# Designing a minibinder against a LuxR-type protein from Azonexaceae

The surface covered by this binder combines strands rich in nonpolar side chains with neighboring loops and helices that carry both charged and oily residues. It belongs to an HTH luxR-type domain-containing protein from Azonexaceae, and the sequence shown may be just one domain of it. All structures and outcomes here are computed by prediction, and none is measured in an assay.

Target sequence: MAAFLVSPSGRILDIDERSAAFLRAGGVLEIRHNQIRAATPEFNDMLLKAIERAALGSKAETLICQGNAPRQTRYTLLLEPSLHGAQPSQGQSQNVACLVFPLGRRRIASARQLMSMFGLSAAEARLARALCHGETLEEFASAQGVKIPTVKTQLRAVFAKTQTDRQVTLVALISGIPPLR

Starting binder, a minibinder of 92 residues: SSHSLSERVVRFLIEFHREFRDFVENGGGDPEALKRIFERLLREFGLSLSDLLEFFRSRQSDSYFFYFFFLLFRNGSSSSSLEPFLFLLEFL

Folding the sequences together gives this model.
Amino acid sequence: MAAFLVSPSGRILDIDERSAAFLRAGGVLEIRHNQIRAATPEFNDMLLKAIERAALGSKAETLICQGNAPRQTRYTLLLEPSLHGAQPSQGQSQNVACLVFPLGRRRIASARQLMSMFGLSAAEARLARALCHGETLEEFASAQGVKIPTVKTQLRAVFAKTQTDRQVTLVALISGIPPLR
Amino acid sequence: SSHSLSERVVRFLIEFHREFRDFVENGGGDPEALKRIFERLLREFGLSLSDLLEFFRSRQSDSYFFYFFFLLFRNGSSSSSLEPFLFLLEFL
């Protein structure tokens, strides 16, 4: 994700290199002449107006932006005034704290990531991922060329190693893990 | 002093990214050193791990994996690999 501070006009006040790299890779926002900008004119107008509203108001603004093709990744922009509950008559400039993170479909953690985190075997990690993709035990057994009792034994091992006892709980746990790459 | 939770989180992330870059550039690979940086910065910005979990949960981020990864770092998971550490970095 990217985290940075801007002035009411959208000038960059503070940003780290990792955040700047994230913005460049996303293709939604850019920095030109120390100014935050959206990649398209329509979003740029929306962005600058939202920053101004956040800087003058006492409530956060939230925008959803779409990245450039071919990725078409959507992003959430959170714009938070620097002084919570500040009165407009205080006469000081309100900075805007910005957070940008991807919105939408999350990739499932890789089989290798699951093996490392939970001590799953390669077969057990494949089963866990298949369940997160909505496959049934029967579909998985057929695709792997194994019998249902074999898959049920693998599922019990997965439950033991992840400290879960239901498929719904397992899927919720694994789907919440941030994937590497 | 009177900064909002959101502003404190943003500023924490900026400084964590900078200290992480320095950690990597100085031959980083010690998970305990990175845990100390993370905890120090939390204190510096008046944040708890609960504050981060609540902040991301309320914004439809999966706050449970932050909690899970923090427990792995704190409780000395049987895994001595850098993988839990890479998970945290991938998210942040």
């Amino acid at each position: 994700m990217a985290a940075f501070l801007v002035s009411p006009s959208g000038r960059i006040l503070d940003i780290d290199e990792r955040s700047a790299a994230f913005l460049r890779a996303g293709g939604v926002l850019e920095i030109r002449h120390n100014q935050i900008r959206a990649a398209t004119p329509e979003f740029n107008d929306m962005l600058l107006k939202a920053i101004e509203r956040a800087a003058l108001g006492s409530k956060a603004e939230t925008l959803i932006c779409q990245g450039n093709a071919p990725r078409q990744t959507r992003y959430t922009l959170l714009l938070e005034p620097s002084l919570h509950g500040a009165q407009p008559s205080q006469g000081q400039s309100q900075n805007v704290a910005c957070l940008v993170f991807p919105l939408g479909r999350r990739r499932i953690a890789s089989a290798r990531q699951l093996m490392s985190m939970f001590g799953l075997s390669a077969a057990e990690a494949r089963l866990a991922r298949a369940l997160c993709h909505g496959e049934t035990l029967e579909e998985f057994a057929s695709a792997q060329g194994v019998k249902i009792p074999t898959v049920k034994t693998q599922l019990r091992a997965v439950f033991a190693k992840t400290q879960t006892d239901r498929q719904v709980t397992l899927v919720a746990l694994i789907s919440g893990i941030p994937p590497l790459r | 002093s009177s900064h909002s939770l959101s502003e404190r989180v943003v500023r924490f992330l900026i400084e964590f990214h900078r200290e992480f870059r320095d950690f990597v550039e100085n031959g980083g690979g010690d998970p305990e050193a990175l845990k100390r940086i993370f905890e120090r910065l939390l204190r510096e910005f008046g944040l708890s791990l609960s504050d981060l979990l609540e902040f991301f949960r309320s914004r439809q981020s999966d706050s449970y994996f932050f909690y899970f990864f923090f427990l792995l770092f704190r409780n000395g998971s049987s895994s001595s690999s850098l993988e839990p550490f890479l998970f945290l970095l991938e998210f942040l």

At the start, the binder's first helix lies across target A3, F4 and L5 and continues toward target D14 through R18. Its third helix meets target L78 and L99, while the fourth and fifth reach target M117 and P178. Replacements always refer to the binder. Each candidate is made from the baseline, the best design so far, and compared with it.

## S2K/S61I/Y64D

Does S2K/S61I/Y64D weaken binding? No, it is predicted to strengthen it greatly, and this candidate becomes the baseline.

Binder loop residue S61 only grazes target F101, whereas I61 packs against it. In helix 4, Y64 has no lasting contact, but D64 forms a salt bridge with target R106 and rests on P178. K2 brushes the target's S82–H84 loop. The pose also shifts: binder Y67 and F70 gain nonpolar contacts around target M117 and F118, while binder F68 leaves M117. An oily side chain beside an aromatic ring and an acid beside an arginine both make chemical sense, but this candidate cannot separate their contributions.

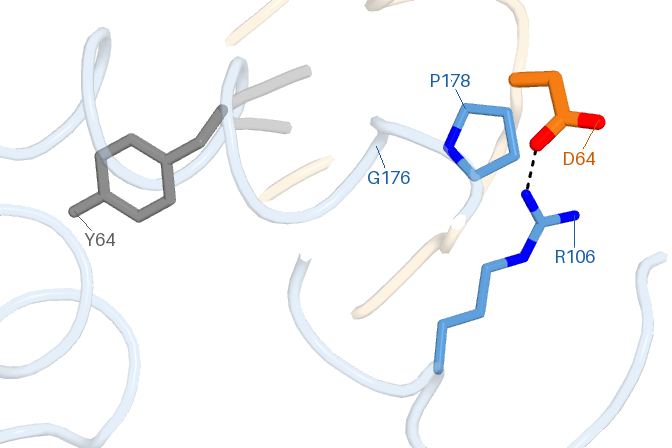
Y64D near target R106, G176 and P178, with the old binder laid onto the new pose; the old side chain is gray, the new one orange and target residues blue. The close-ups each come from a single predicted structure, whose polar contacts are dashed; the description keeps to bonds found in a majority of the models.

## R11H/R57E/D64E/F91N

Can R11H/R57E/D64E/F91N be regarded as beneficial for engaging the target? No, it is predicted to be highly detrimental, and the baseline stays.

In the baseline, binder R11 lies on target L5, R57 on V168 and F91 on R18, while D64 pairs with target R106. The candidate has no reliable modelled pose, so its new contacts are unknown. Reversing a charge at 57 or removing the ring at 91 could be costly, but no single replacement can be blamed.

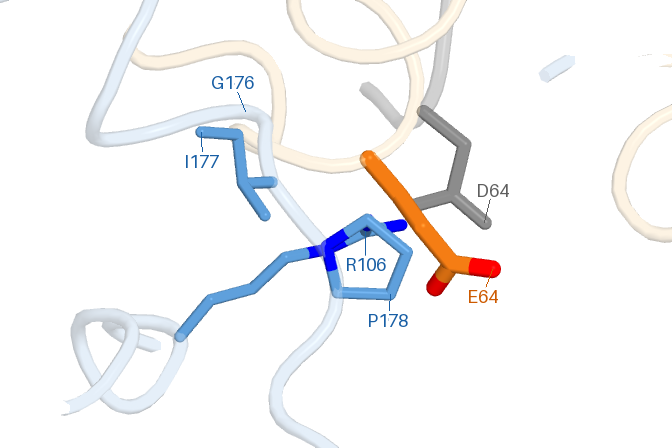
D64E laid onto the earlier design's pose, near target R106, G176, I177 and P178.

## I14S/Y67F/F87L/F91V

With I14S/Y67F/F87L/F91V, is binding tightened or loosened? Much loosened, by the look of the prediction, so none of these is kept.

Binder I14, in helix 1, normally fits against target A3, F4 and D14. Binder Y67 covers target M117, I177 and P178, with binder F87 also on P178. The replacements make position 14 small and polar, remove a hydroxyl at 67 and take away the rings at 87 and 91. No dependable pose emerges, perhaps because packing is thinned in several places at once.

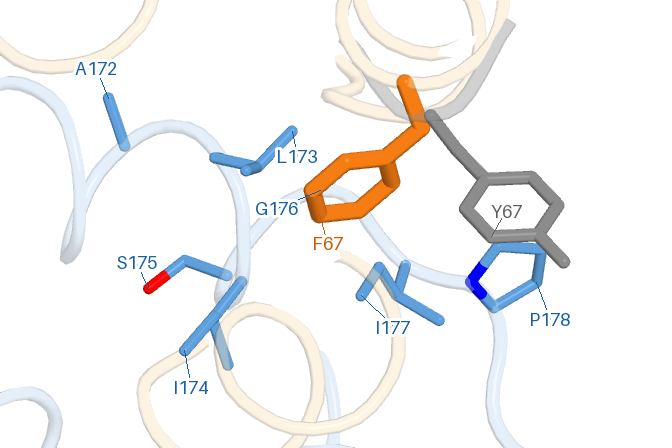
Y67F laid onto the earlier design's pose, beside target A172 through P178.

## I61T

Consider I61T. Does it raise, lower or preserve binding? It lowers predicted binding sharply, and I61 stays.

Threonine still touches target F101, but the pose moves. Binder D62 stops packing on target R106, and binder F70 loses target F118 and T162; a backbone hydrogen bond gained by binder L89 does not compensate. Threonine is branched like isoleucine, but smaller and more polar. This lone replacement suggests that a substantial hydrophobic side chain here helps seat the neighboring helix.

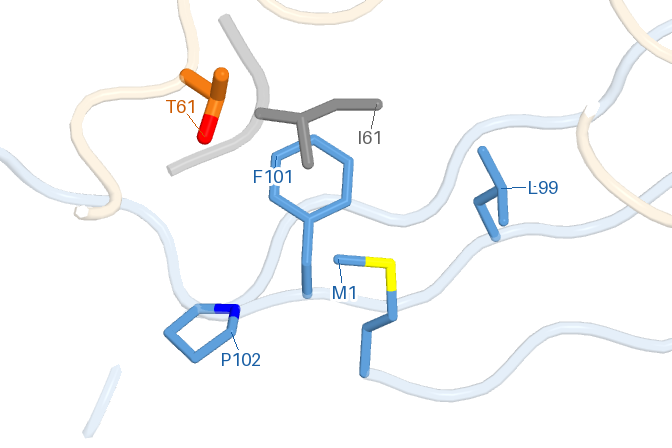
I61T with target M1, L99, F101 and P102.

## V10W/D62L/E90H

If V10W/D62L/E90H went into the binder, would the complex be more or less stable? Far less stable, according to the prediction, and the baseline is unchanged.

Binder V10 nestles among target A3, F4, L5, A97 and L99, where tryptophan may simply be too large. Binder D62 hydrogen-bonds to the backbone of target R106, which a leucine side chain cannot do, and E90 only skims target R18. Crowding at position 10 is plausible, but the candidate gives no trustworthy pose to confirm it.

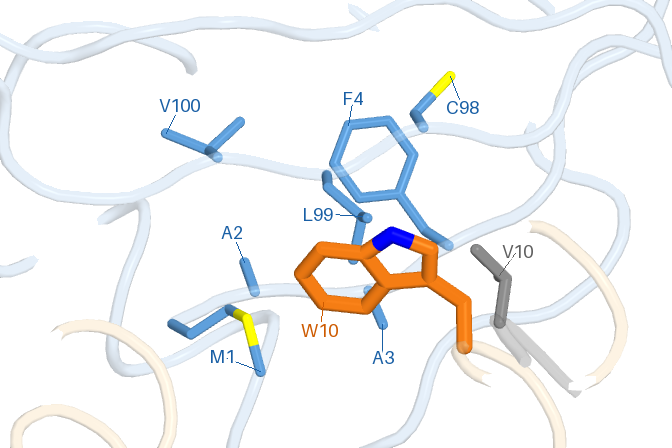
V10W laid onto the earlier design's pose, near target M1 through F4 and C98 through V100.

## I61A/F66A/F70L

Would leaving I61A/F66A/F70L off the panel mean missing a better binder? No, predicted binding declines steeply, and the candidate is dropped.

All three replacements shrink nonpolar side chains, and none of the new residues holds a steady contact. Position 61 lets go of target F101, position 70 loses target F118, T162 and L173, and position 66 gives up its faint touch near target G176. The pose shifts, rearranging the hydrogen bonds of binder S4. Lost hydrophobic packing is the likely cause, though its division among the three is unknown.

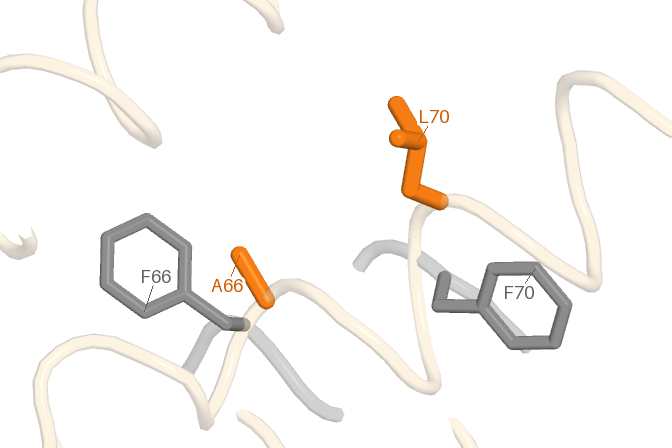
F70L and F66A, with the old binder laid onto the new pose and no target residue close enough to be drawn.

## V10I/R21N/R57P/I61E

Does V10I/R21N/R57P/I61E weaken binding? Yes, it is predicted to do so severely, and the baseline stands.

The candidate cannot be placed on the target with confidence. I61E puts a charge where isoleucine meets target F101, and R57P puts a helix-breaking residue into helix 3 near target V168. V10I adds bulk against the target's strands, while R21N alters only a glancing contact with target E17. With so many suspects, this says little about isoleucine at 10 by itself.

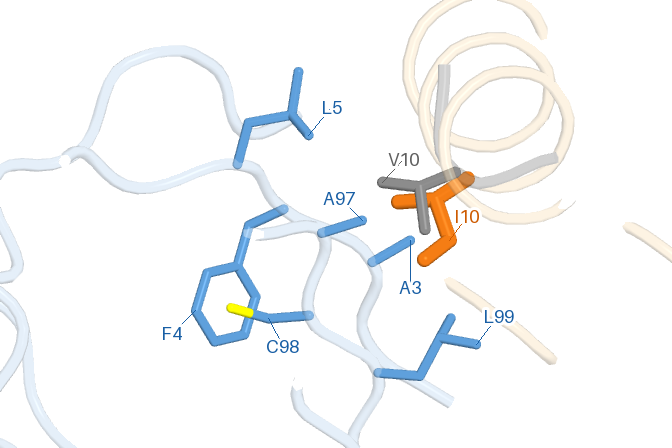
V10I laid onto the earlier design's pose, among target A3 through L5 and A97 through L99.

## R18K

Can R18K be regarded as beneficial for engaging the target? No, the prediction marks it as detrimental, so the arginine is retained.

Both side chains form a salt bridge with target D14 and pack on D16 from helix 1. Only arginine also hydrogen-bonds to the backbone of target I15. Its broad guanidinium group can serve several partners at once, which suggests that positive charge is only part of its job. Binder F70 also loses touch with target T162.

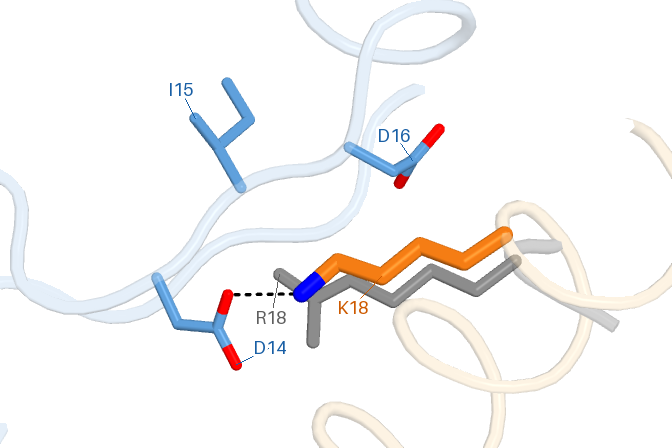
R18K with target D14, I15 and D16.

## I14V

With I14V, is binding tightened or loosened? Considerably loosened, the prediction says, and I14 remains.

Valine is just one carbon smaller, yet it trades the contacts with target A3, F4 and D14 for one with I15. Farther away, binder Y67 loses target I177 and binder F70 loses target T162 and L173, although binder E7 gains target L5. Isoleucine's extra reach seems to matter both locally and for the seating of helix 4.

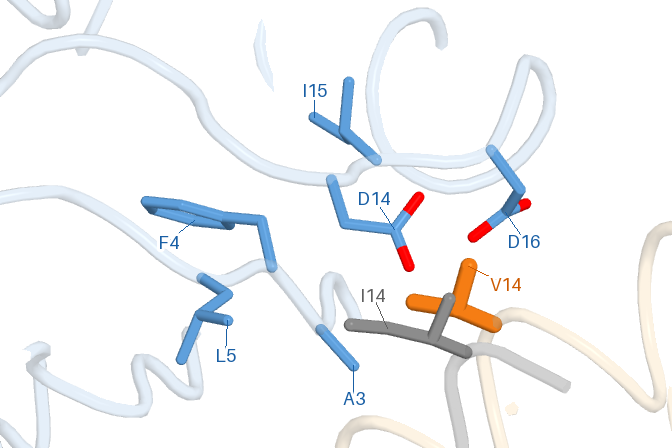
I14V with target A3 through L5 and D14 through D16.

## H3Y

Consider H3Y. Does it raise, lower or preserve binding? It raises predicted binding, and this candidate is the new baseline.

In the binder's N-terminal loop, H3 makes only passing contact with target S82. Y3 packs on target L83, and binder E7 picks up target L5. The larger aromatic ring probably offers the leucine a better nonpolar surface, extending the edge of the interface.

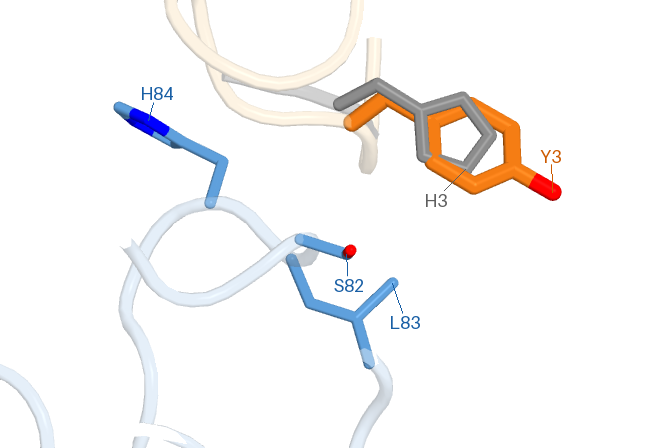
H3Y with target S82, L83 and H84.

## V10K/I14K/E90D

If V10K/I14K/E90D went into the binder, would the complex be more or less stable? It is expected to be much less stable, and the baseline holds.

No convincing pose is found. Binder E90 has no steady contact to lose, but V10 and I14 both pack on target A3 and F4. Lysines there would bring charges into a largely nonpolar patch, a likely penalty even with the acidic target D14 nearby.

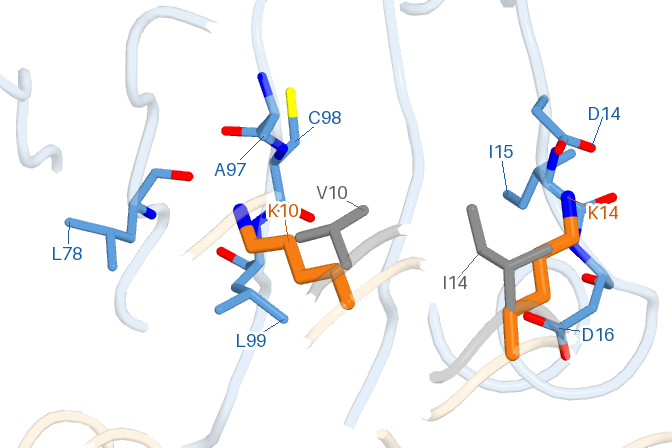
V10K and I14K laid onto the earlier design's pose, near target D14 through D16, L78 and A97 through L99.

## D62G

Would leaving D62G off the panel mean missing a better binder? No, it is predicted to bind about the same, so D62 stays.

In the current baseline, this binder loop residue just brushes target R107, and glycine makes no lasting contact. The aspartate appears to contribute little here, unlike its neighbor I61.

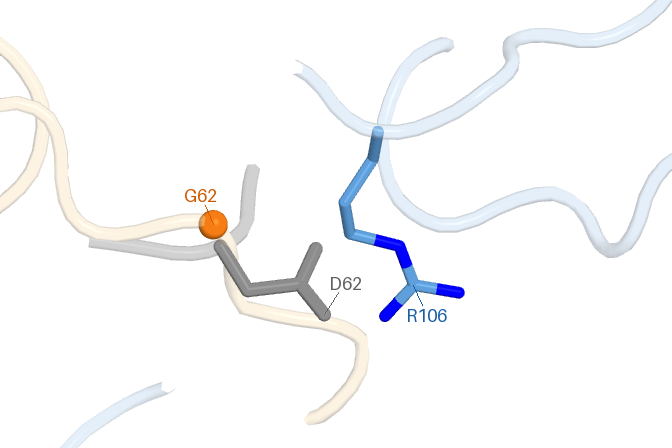
D62G near target R106, with the old binder laid onto the new pose.

## H17N/D51E/F73A/L89V

Does H17N/D51E/F73A/L89V weaken binding? No, it strengthens predicted binding, and all four replacements enter the baseline.

Binder N17 keeps the histidine's hydrogen bond to target D16 and its packing on target D16 and R18. Positions 51, 73 and 89 have no steady target contact before or after. The pose shifts, bringing binder S63 onto target M1, F66 onto P178 and F70 onto I177. The replaced residues' own contacts do not explain the gain, which may come from this reseating.

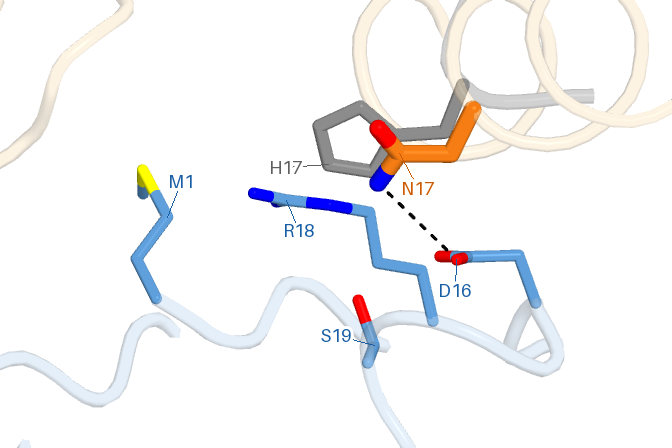
H17N with target M1, D16, R18 and S19.

## S4I/I14W/F66M/Y67F

Can S4I/I14W/F66M/Y67F be regarded as beneficial for engaging the target? No, it is computed to be strongly detrimental, and it is set aside.

Binder S4 hydrogen-bonds to the backbone of target P81 and S82, and isoleucine lacks its hydroxyl. Tryptophan at 14 may overfill the space beside target A3 and F4. The other replacements alter binder F66, on target P178, and binder Y67, on target M117 and L180. Without a credible pose, these explanations remain guesses.

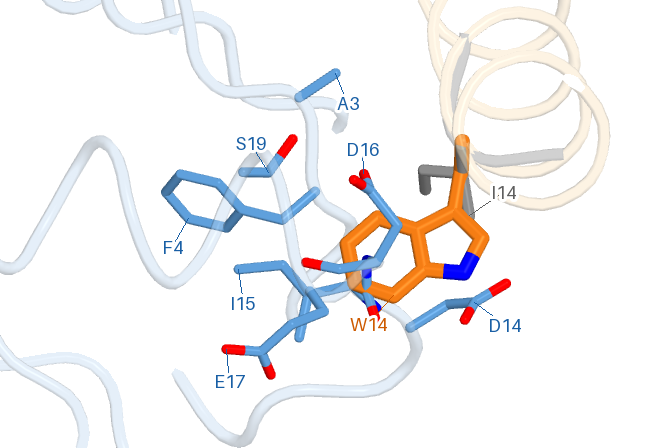
I14W laid onto the earlier design's pose, near target A3, F4, D14 through E17 and S19.

## E7S/D64E/F70K/L71V

With E7S/D64E/F70K/L71V, is binding tightened or loosened? Loosened, going by the prediction, and the baseline is kept.

Binder S7 still touches target S82 but lacks glutamate's hydrogen bond to it and its packing on target L5. K70 abandons target M117 and I177 for a hydrogen bond to the backbone of target H133, while position 71 stays marginal. In the shifted pose, binder E64 and D62 gain salt bridges with target R106 and R105, but binder F66 loses target P178 and binder Y67 loses target L180. The new polar contacts apparently do not repay the lost packing.

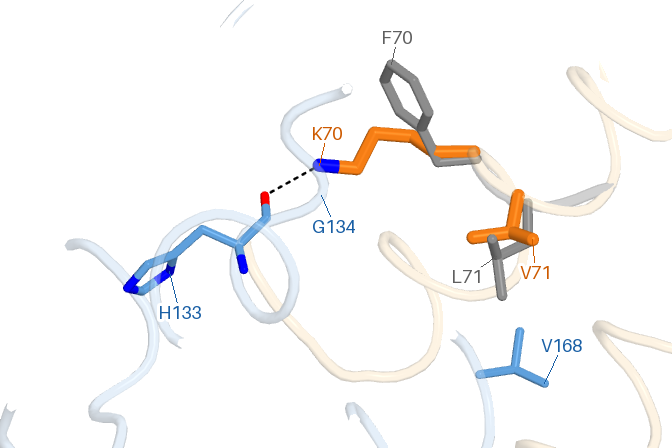
F70K and L71V near target H133, G134 and V168, with the old binder laid onto the new pose.

## The final design

The best design overall carries S2K/H3Y/H17N/D51E/S61I/Y64D/F73A/L89V. It is predicted to bind far better than the starting binder, with a confidently modelled interface.

Final sequence: SKYSLSERVVRFLIEFNREFRDFVENGGGDPEALKRIFERLLREFGLSLSELLEFFRSRQIDSDFFYFFFLLARNGSSSSSLEPFLFLVEFL

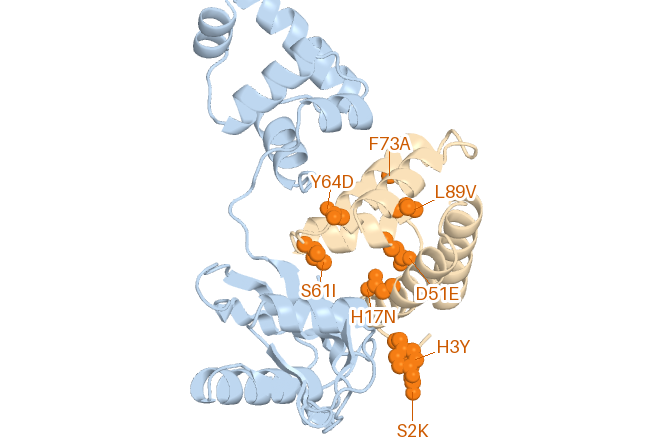
The whole final complex, with the target pale blue, the binder pale orange and side chains that differ from the start as orange spheres.

## What this target wants from a binder

The predictions favor well-fitted hydrophobic side chains on the target's strands: binder V10 and I14 over target A3 and F4, and binder I61 against target F101 and M1. Single replacements support isoleucine at both 14 and 61. They also favor arginine at binder 18, reaching target D14 and the I15 backbone, and tyrosine at binder 3, against target L83.

On less direct evidence, the predictions favor aromatic residues at binder 66, 67 and 70, covering target M117, I177, P178 and L180, and hydrogen-bonding residues at binder 4, 7 and 17. Binder position 62 appears more forgiving, since it tolerates glycine.

Avoid shrinking binder 14 or 61, and be wary of charges or tryptophan at 10 and 14, although those appear only alongside other replacements. Above all, the predictions favor preserving the nonpolar fit over trading it for extra salt bridges.